# Side-chain choices for a minibinder against a Mangrovibacter EAL domain-containing protein

Target, the EAL domain-containing protein (possibly one domain of it): MLTGYKFESIRRLNNQGIIAWEMLSTLRPNIDAEVYFSSLPQEKRISLFANQVNYALYTPCAQCYYINADSEVFLSSTMAEVIAGHNFCQPKFALELTDLCNIMQLSSVQIRKLRQRITQLQAMNIQVWADDITPGLIHFLLKEKFYFYGVKIDKYVFWELRGHQNHLNDLVRTCQKLCAKVLIEGIENYHDFLSAQLSVADYGQGYMWKPVAHSFNLRTPGE

Starting binder, 63 residues: MSLAEEVAEYMKKYAEELAKSPQGKMLFRYAKELLRDRDEELLRKGFKIIEKVTRRLVREARR

The site centres on a helical stretch of the target, running from basic R112, K113 and R115 through polar Q116, T119 and Q120 to nonpolar A123 and M124. Target loops add F88, K145 and Y147. The binder meets this surface with helices 2 and 3.

All structures and binding outcomes here are computed, not measured. Each variant is compared with the reference, meaning the best design so far.

## 1. D37M

Binder D37, on helix 2, forms a salt bridge with target R112. Here is the call for D37M: predicted binding is flat. The variant has no reliable pose, but the tie suggests this bridge is dispensable.

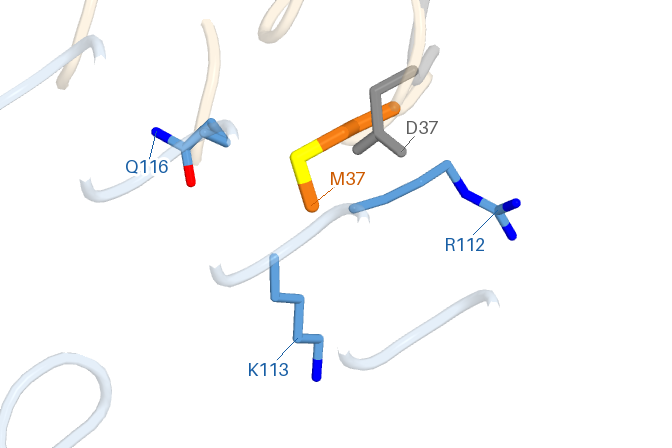
D37M near target R112, K113 and Q116, with the old side chain gray, the new one orange and target residues blue. Each close-up shows one of several predicted models, with close polar atoms joined by dashes; some don't hold up in repeat predictions, and the text doesn't count them.

## 2. E33W

Binder E33, on helix 2, pairs with target R115, hydrogen-bonds to T119 and touches Q116. With E33W, predicted binding weakens relative to the reference. No dependable pose emerges; a bulky indole may suit this polar spot poorly.

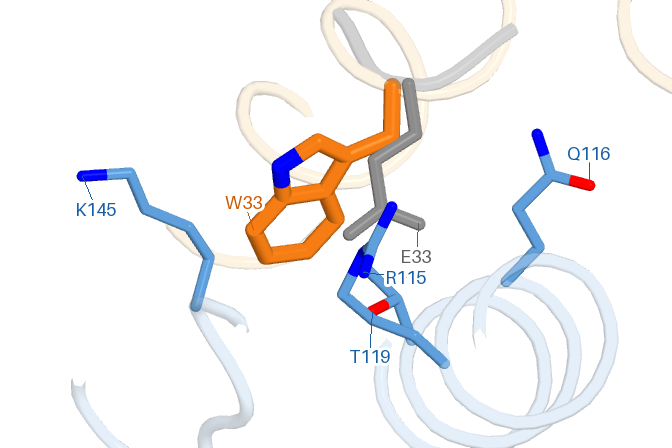
E33W laid onto the reference pose, near target R115, T119 and K145.

## 3. Y30M

Binder Y30, on helix 2, lies against target T119, Q120 and A123 and hydrogen-bonds to Q120. For Y30M, the computed call is worse. Its placement is uncertain, but flexible methionine probably cannot replace the flat ring.

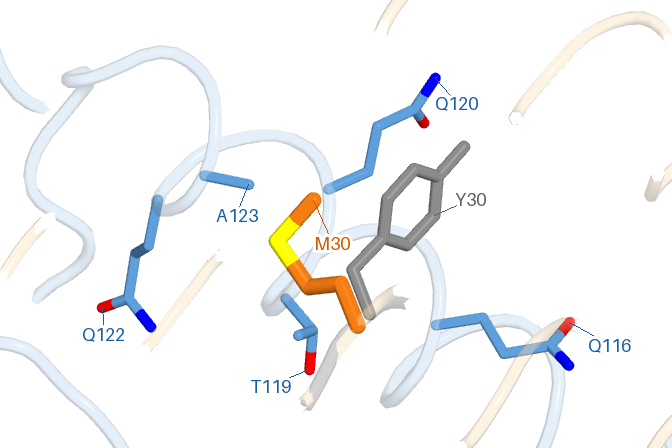
Y30M laid onto the reference pose, near target T119, Q120 and A123.

## 4. L42E

Binder L42, on helix 3, only grazes target Q116. The predicted binding outcome for L42E, against the reference, is a gain, and the mutation is carried forward.

E42 also just brushes Q116. Elsewhere, binder D37 gains a salt bridge to target R115, while binder Y30 loses its hydrogen bond to Q120. Extra negative charge plausibly helps near this basic stretch, even without direct pairing.

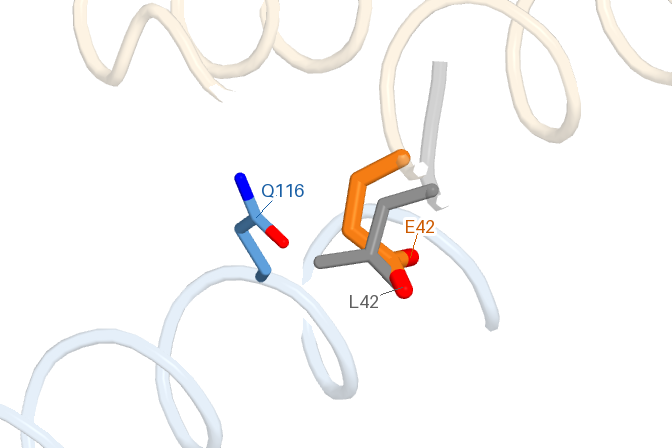
L42E beside target Q116.

## 5. E42T and V53W

On helix 3, binder E42 skims target Q116 and binder V53 rests on target F88. Here is the call for E42T with V53W: modelled binding is flat, so neither is kept.

T42 stays peripheral, while W53 contacts target H86, N87 and M124. Binder K52 and R56 gain hydrogen bonds to N87, but binder E33 loses target T119 and binder D37 stops packing against R112. Gains and losses may cancel, and the two mutations cannot be judged separately.

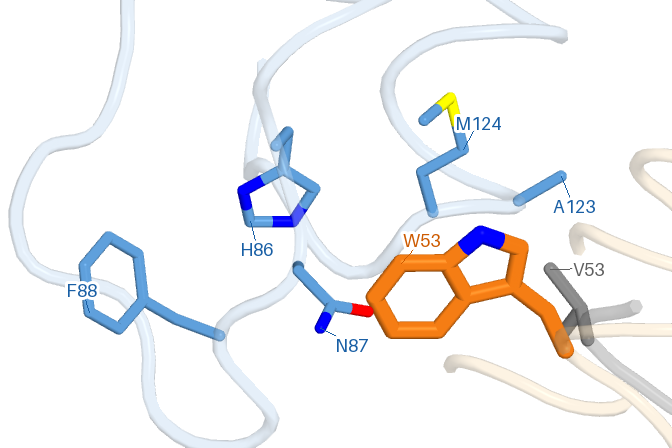
V53W among target H86, N87, F88 and M124.

## 6. K52L

Binder K52, on helix 3, leans on target F88. With K52L, predicted binding is unchanged from the reference. Leucine keeps that contact, and binder Y30 regains its hydrogen bond to target Q120. The hydrocarbon part of either side chain seems sufficient for F88.

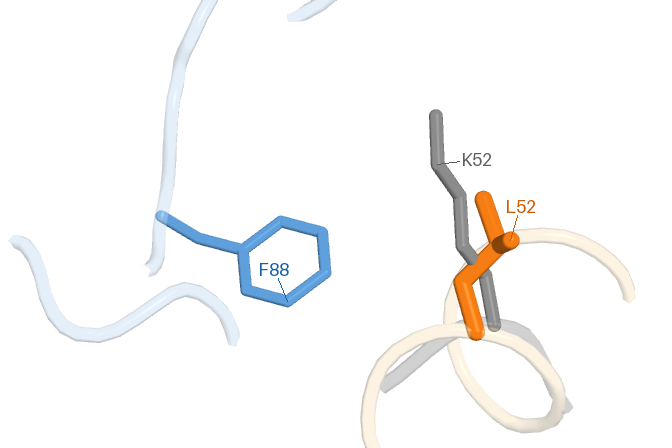
K52L beside target F88.

## 7. F28L

Binder F28, on helix 2, makes no consistent contact with the target. For F28L, the computed call is better, and it joins L42E in the reference.

L28 has no regular target partner either, although binder Q23 picks up packing against target A123. The contacts do not really explain the gain; leucine might change how the binder's own helices settle.

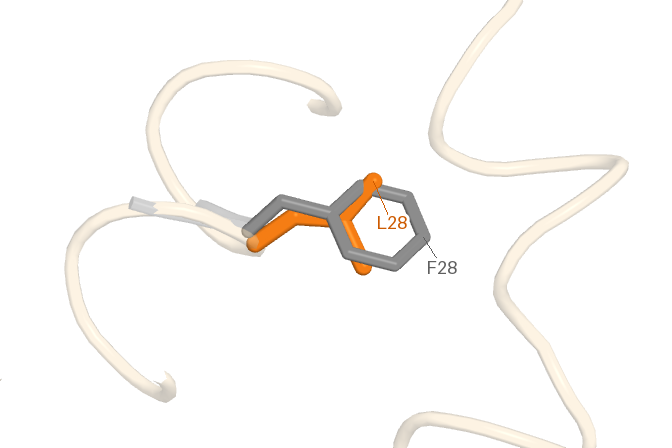
F28L, with no target residue close enough to draw.

## 8. Y30G

Binder Y30 covers target T119, Q120 and A123, with a hydrogen bond to Q120. The predicted outcome for Y30G, against the reference, is a large loss. The binder cannot be placed with confidence. Glycine removes the side chain and tends to destabilize helices, and both effects could contribute.

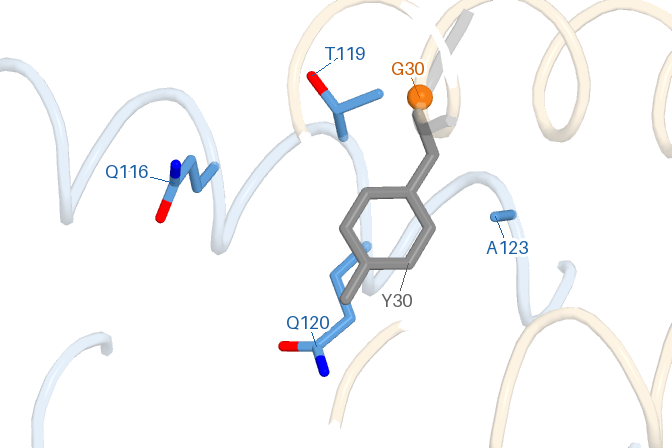
Y30G laid onto the reference pose, near target T119, Q120 and A123.

## 9. R29E and Y30N

Binder R29, on helix 2, contacts target T119 and Y147, while its neighbour Y30 spans T119, Q120 and A123. Here is the call for R29E with Y30N: predicted binding is sharply down. There is no trustworthy pose. Losing the ring could be enough to explain this, so the effect of the charge reversal remains unknown.

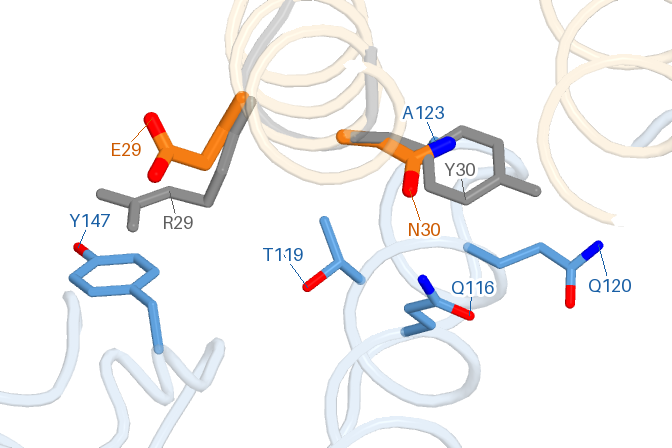
R29E and Y30N laid onto the reference pose, near target T119, Q120 and Y147.

## 10. I49N

Binder I49, on helix 3, sits against target Q120 and M124. With I49N, modelled binding weakens relative to the reference.

N49 keeps only M124, which binder V53 now also touches, and binder E33 and D37 lose their salt bridges to target R115. An amide probably fits this hydrophobic contact less well, and may shift how helix 2 sits.

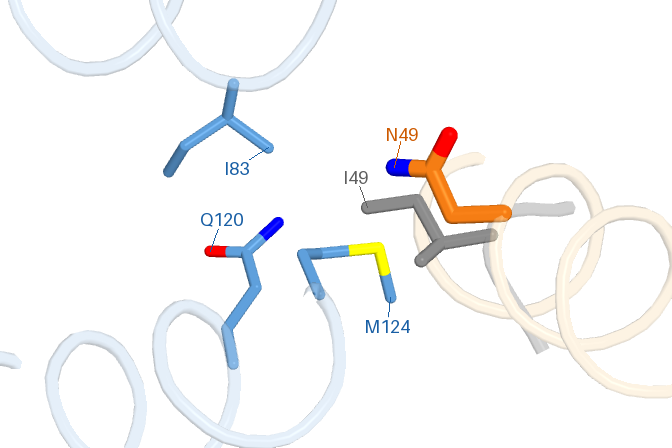
I49N near target I83, Q120 and M124.

## 11. E33Q

Binder E33 has a salt bridge to target R115 and a hydrogen bond to T119. For E33Q, the computed call is no real difference.

Q33 still touches R115 and hydrogen-bonds to T119, and binder L34 gains contact with target Q116. Shape and hydrogen bonding appear to matter more here than charge.

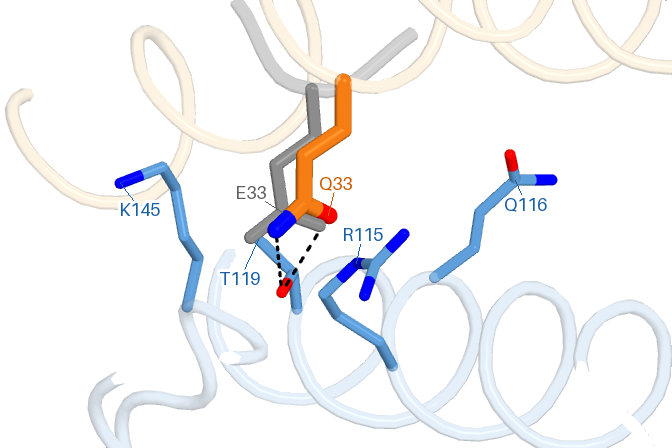
E33Q near target R115, Q116 and T119.

## 12. R56N

Binder R56, on helix 3, hydrogen-bonds to target N87 and touches C89. The predicted outcome for R56N, against the reference, is a wash. N56 settles against target F88 instead, and binder Q23 loses its packing against A123. This edge of the interface seems tolerant.

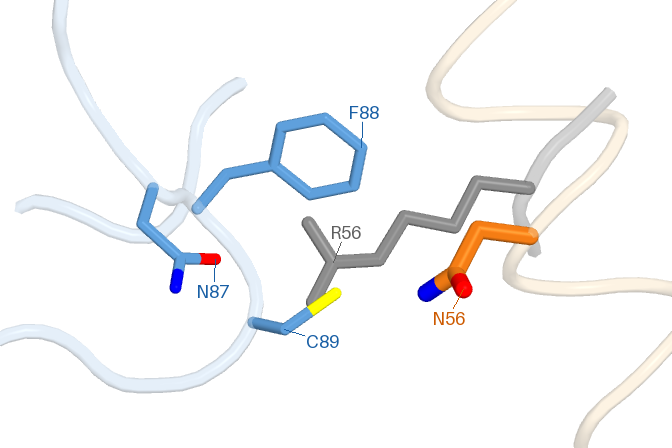
R56N near target N87, F88 and C89.

## 13. R29K and R36E

On helix 2, binder R29 contacts target T119 and Y147, while binder R36 sits near the equally positive target R115. Here is the call for R29K with R36E: predicted binding is far up. Both enter the reference.

K29 touches T119 and hydrogen-bonds to the backbone of target K145, though it lies near R115. E36 has no persistent contact. Binder Y30 gains packing against Q116, binder M26 and Y30 leave T119, and binder D37 stops packing against R112. Relieved repulsion at position 36 and the new hydrogen bond are both plausible causes, but neither mutation is tested alone.

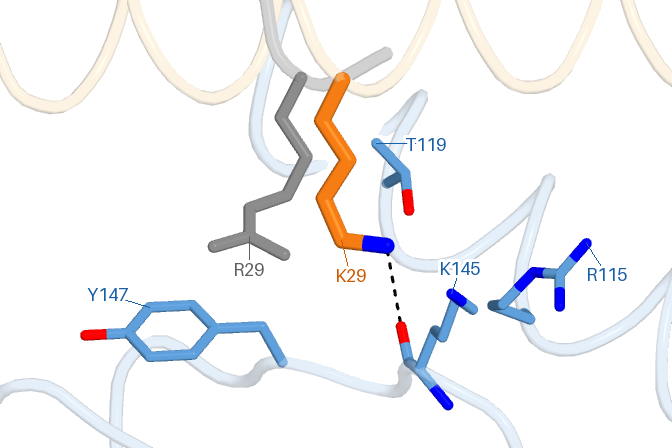
R29K near target R115, T119, K145 and Y147.

## 14. Y30I

Binder Y30 now rests on target Q116 and Q120, hydrogen-bonding to the latter. With Y30I, predicted binding weakens greatly relative to the reference. No reliable pose results. As with methionine, hydrophobicity alone appears insufficient.

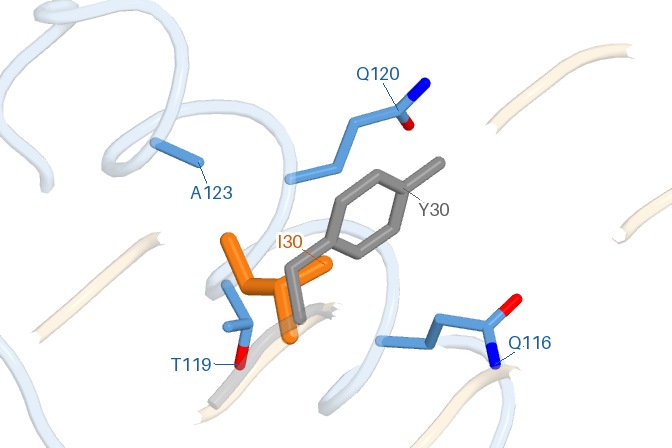
Y30I laid onto the reference pose, near target Q116 and Q120.

## 15. L27W

Binder L27, on helix 2, contacts target A123. For L27W, the computed call is far worse. The geometry is uncertain, but alanine allows helices to approach closely, probably leaving too little room for tryptophan.

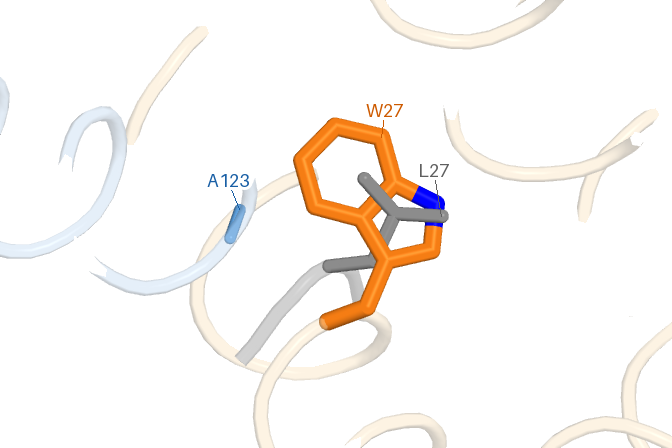
L27W laid onto the reference pose, beside target A123.

## 16. Y30Q

Binder Y30 offers target Q116 and Q120 a packing surface, and Q120 a hydrogen bond. The predicted outcome for Y30Q, against the reference, is a large loss. The variant finds no convincing pose. Glutamine can hydrogen-bond too, so the missing aromatic ring is the likelier problem.

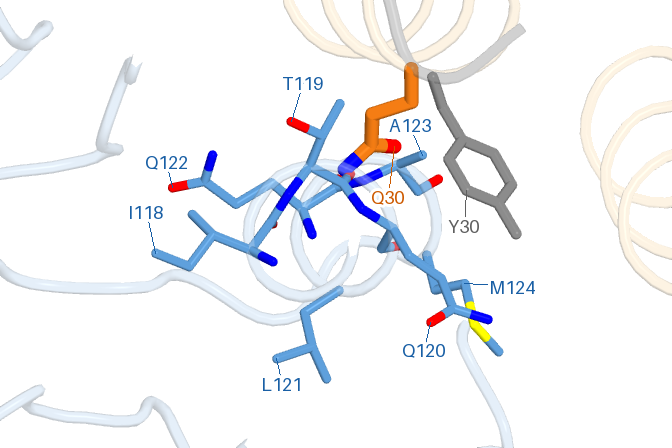
Y30Q laid onto the reference pose, near target T119, Q120 and A123.

## 17. E33W

In the current reference, binder E33 still pairs with target R115 and hydrogen-bonds to T119. Here is the call for E33W in this background: modelled binding is steeply down.

W33 lies against target R115, T119 and K145 but makes neither polar interaction. Binder K29 moves away from R115 and loses its bond to K145, while binder M26 regains T119. The added packing apparently cannot repay the lost hydrogen bonds.

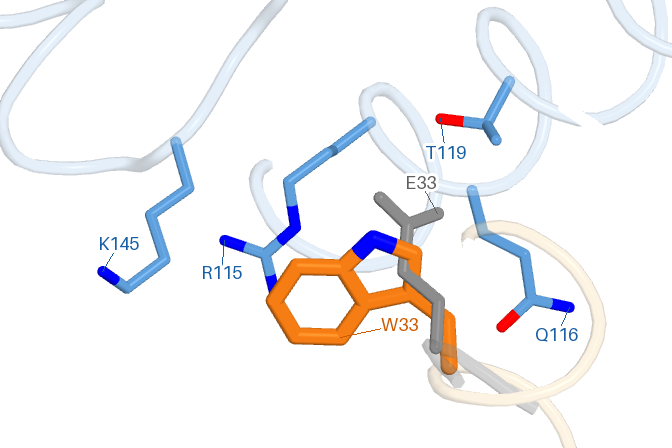
E33W among target R115, T119 and K145.

## 18. M26R and K52R

Binder M26, on helix 2, contacts target Q122, A123 and Y147, and binder K52 rests on F88. With M26R and K52R, predicted binding falls far below the reference.

R26 loses Y147 but hydrogen-bonds to target N125 and the Q122 backbone. R52 keeps F88 and bonds to the backbone of target A84. Binder Y30 and I49 gain packing, but binder K29 loses its K145 bond and binder E33 its packing against R115. The new hydrogen bonds may not offset partly burying a charge, though the blame cannot be assigned to either mutation.

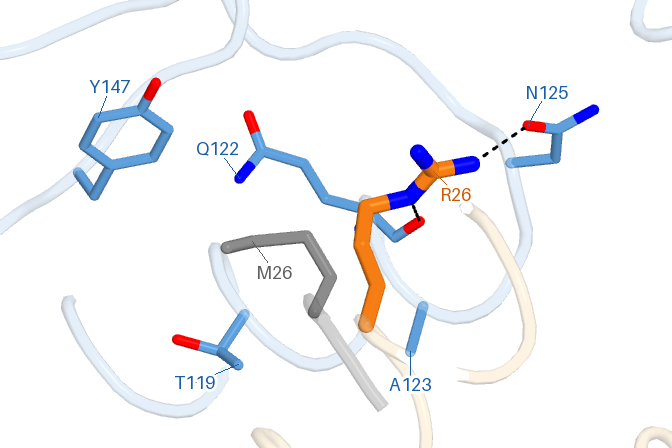
M26R near target Q122, A123, N125 and Y147.

## The best design and what the target wants

The best design carries F28L, R29K, R36E and L42E. Its interface is modelled confidently, and it is predicted to bind far better than the start.

Final sequence: MSLAEEVAEYMKKYAEELAKSPQGKMLLKYAKELLEDRDEEELRKGFKIIEKVTRRLVREARR

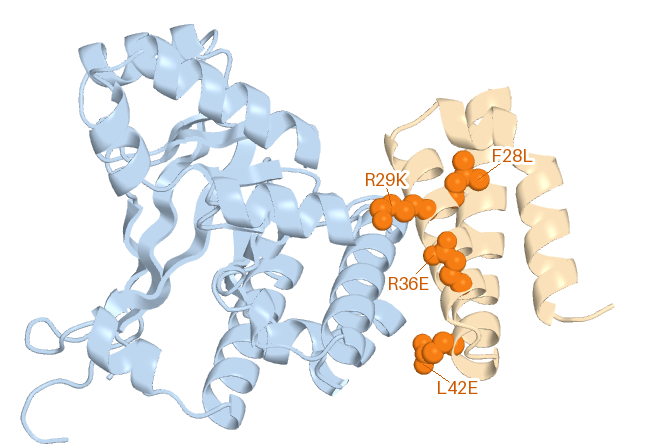
The final complex, with the target pale blue, the binder pale orange and side chains that differ from the start as orange spheres.

The predictions favor an interface carried by binder helix 2. They prefer tyrosine at 30 against target Q116 and Q120, a modest hydrophobe such as leucine at 27 against A123, and glutamate or glutamine at 33 to hydrogen-bond with T119. On helix 3, they prefer hydrophobic I49 against target M124, while binder positions 52, 53 and 56 tolerate the changes tried.

They also favor L28, E42, and K29 together with E36, which suggests that a less positive binder suits this basic site. They disfavor replacing Y30, putting tryptophan at 27 or 33, placing asparagine at 49, and combining arginines at 26 and 52.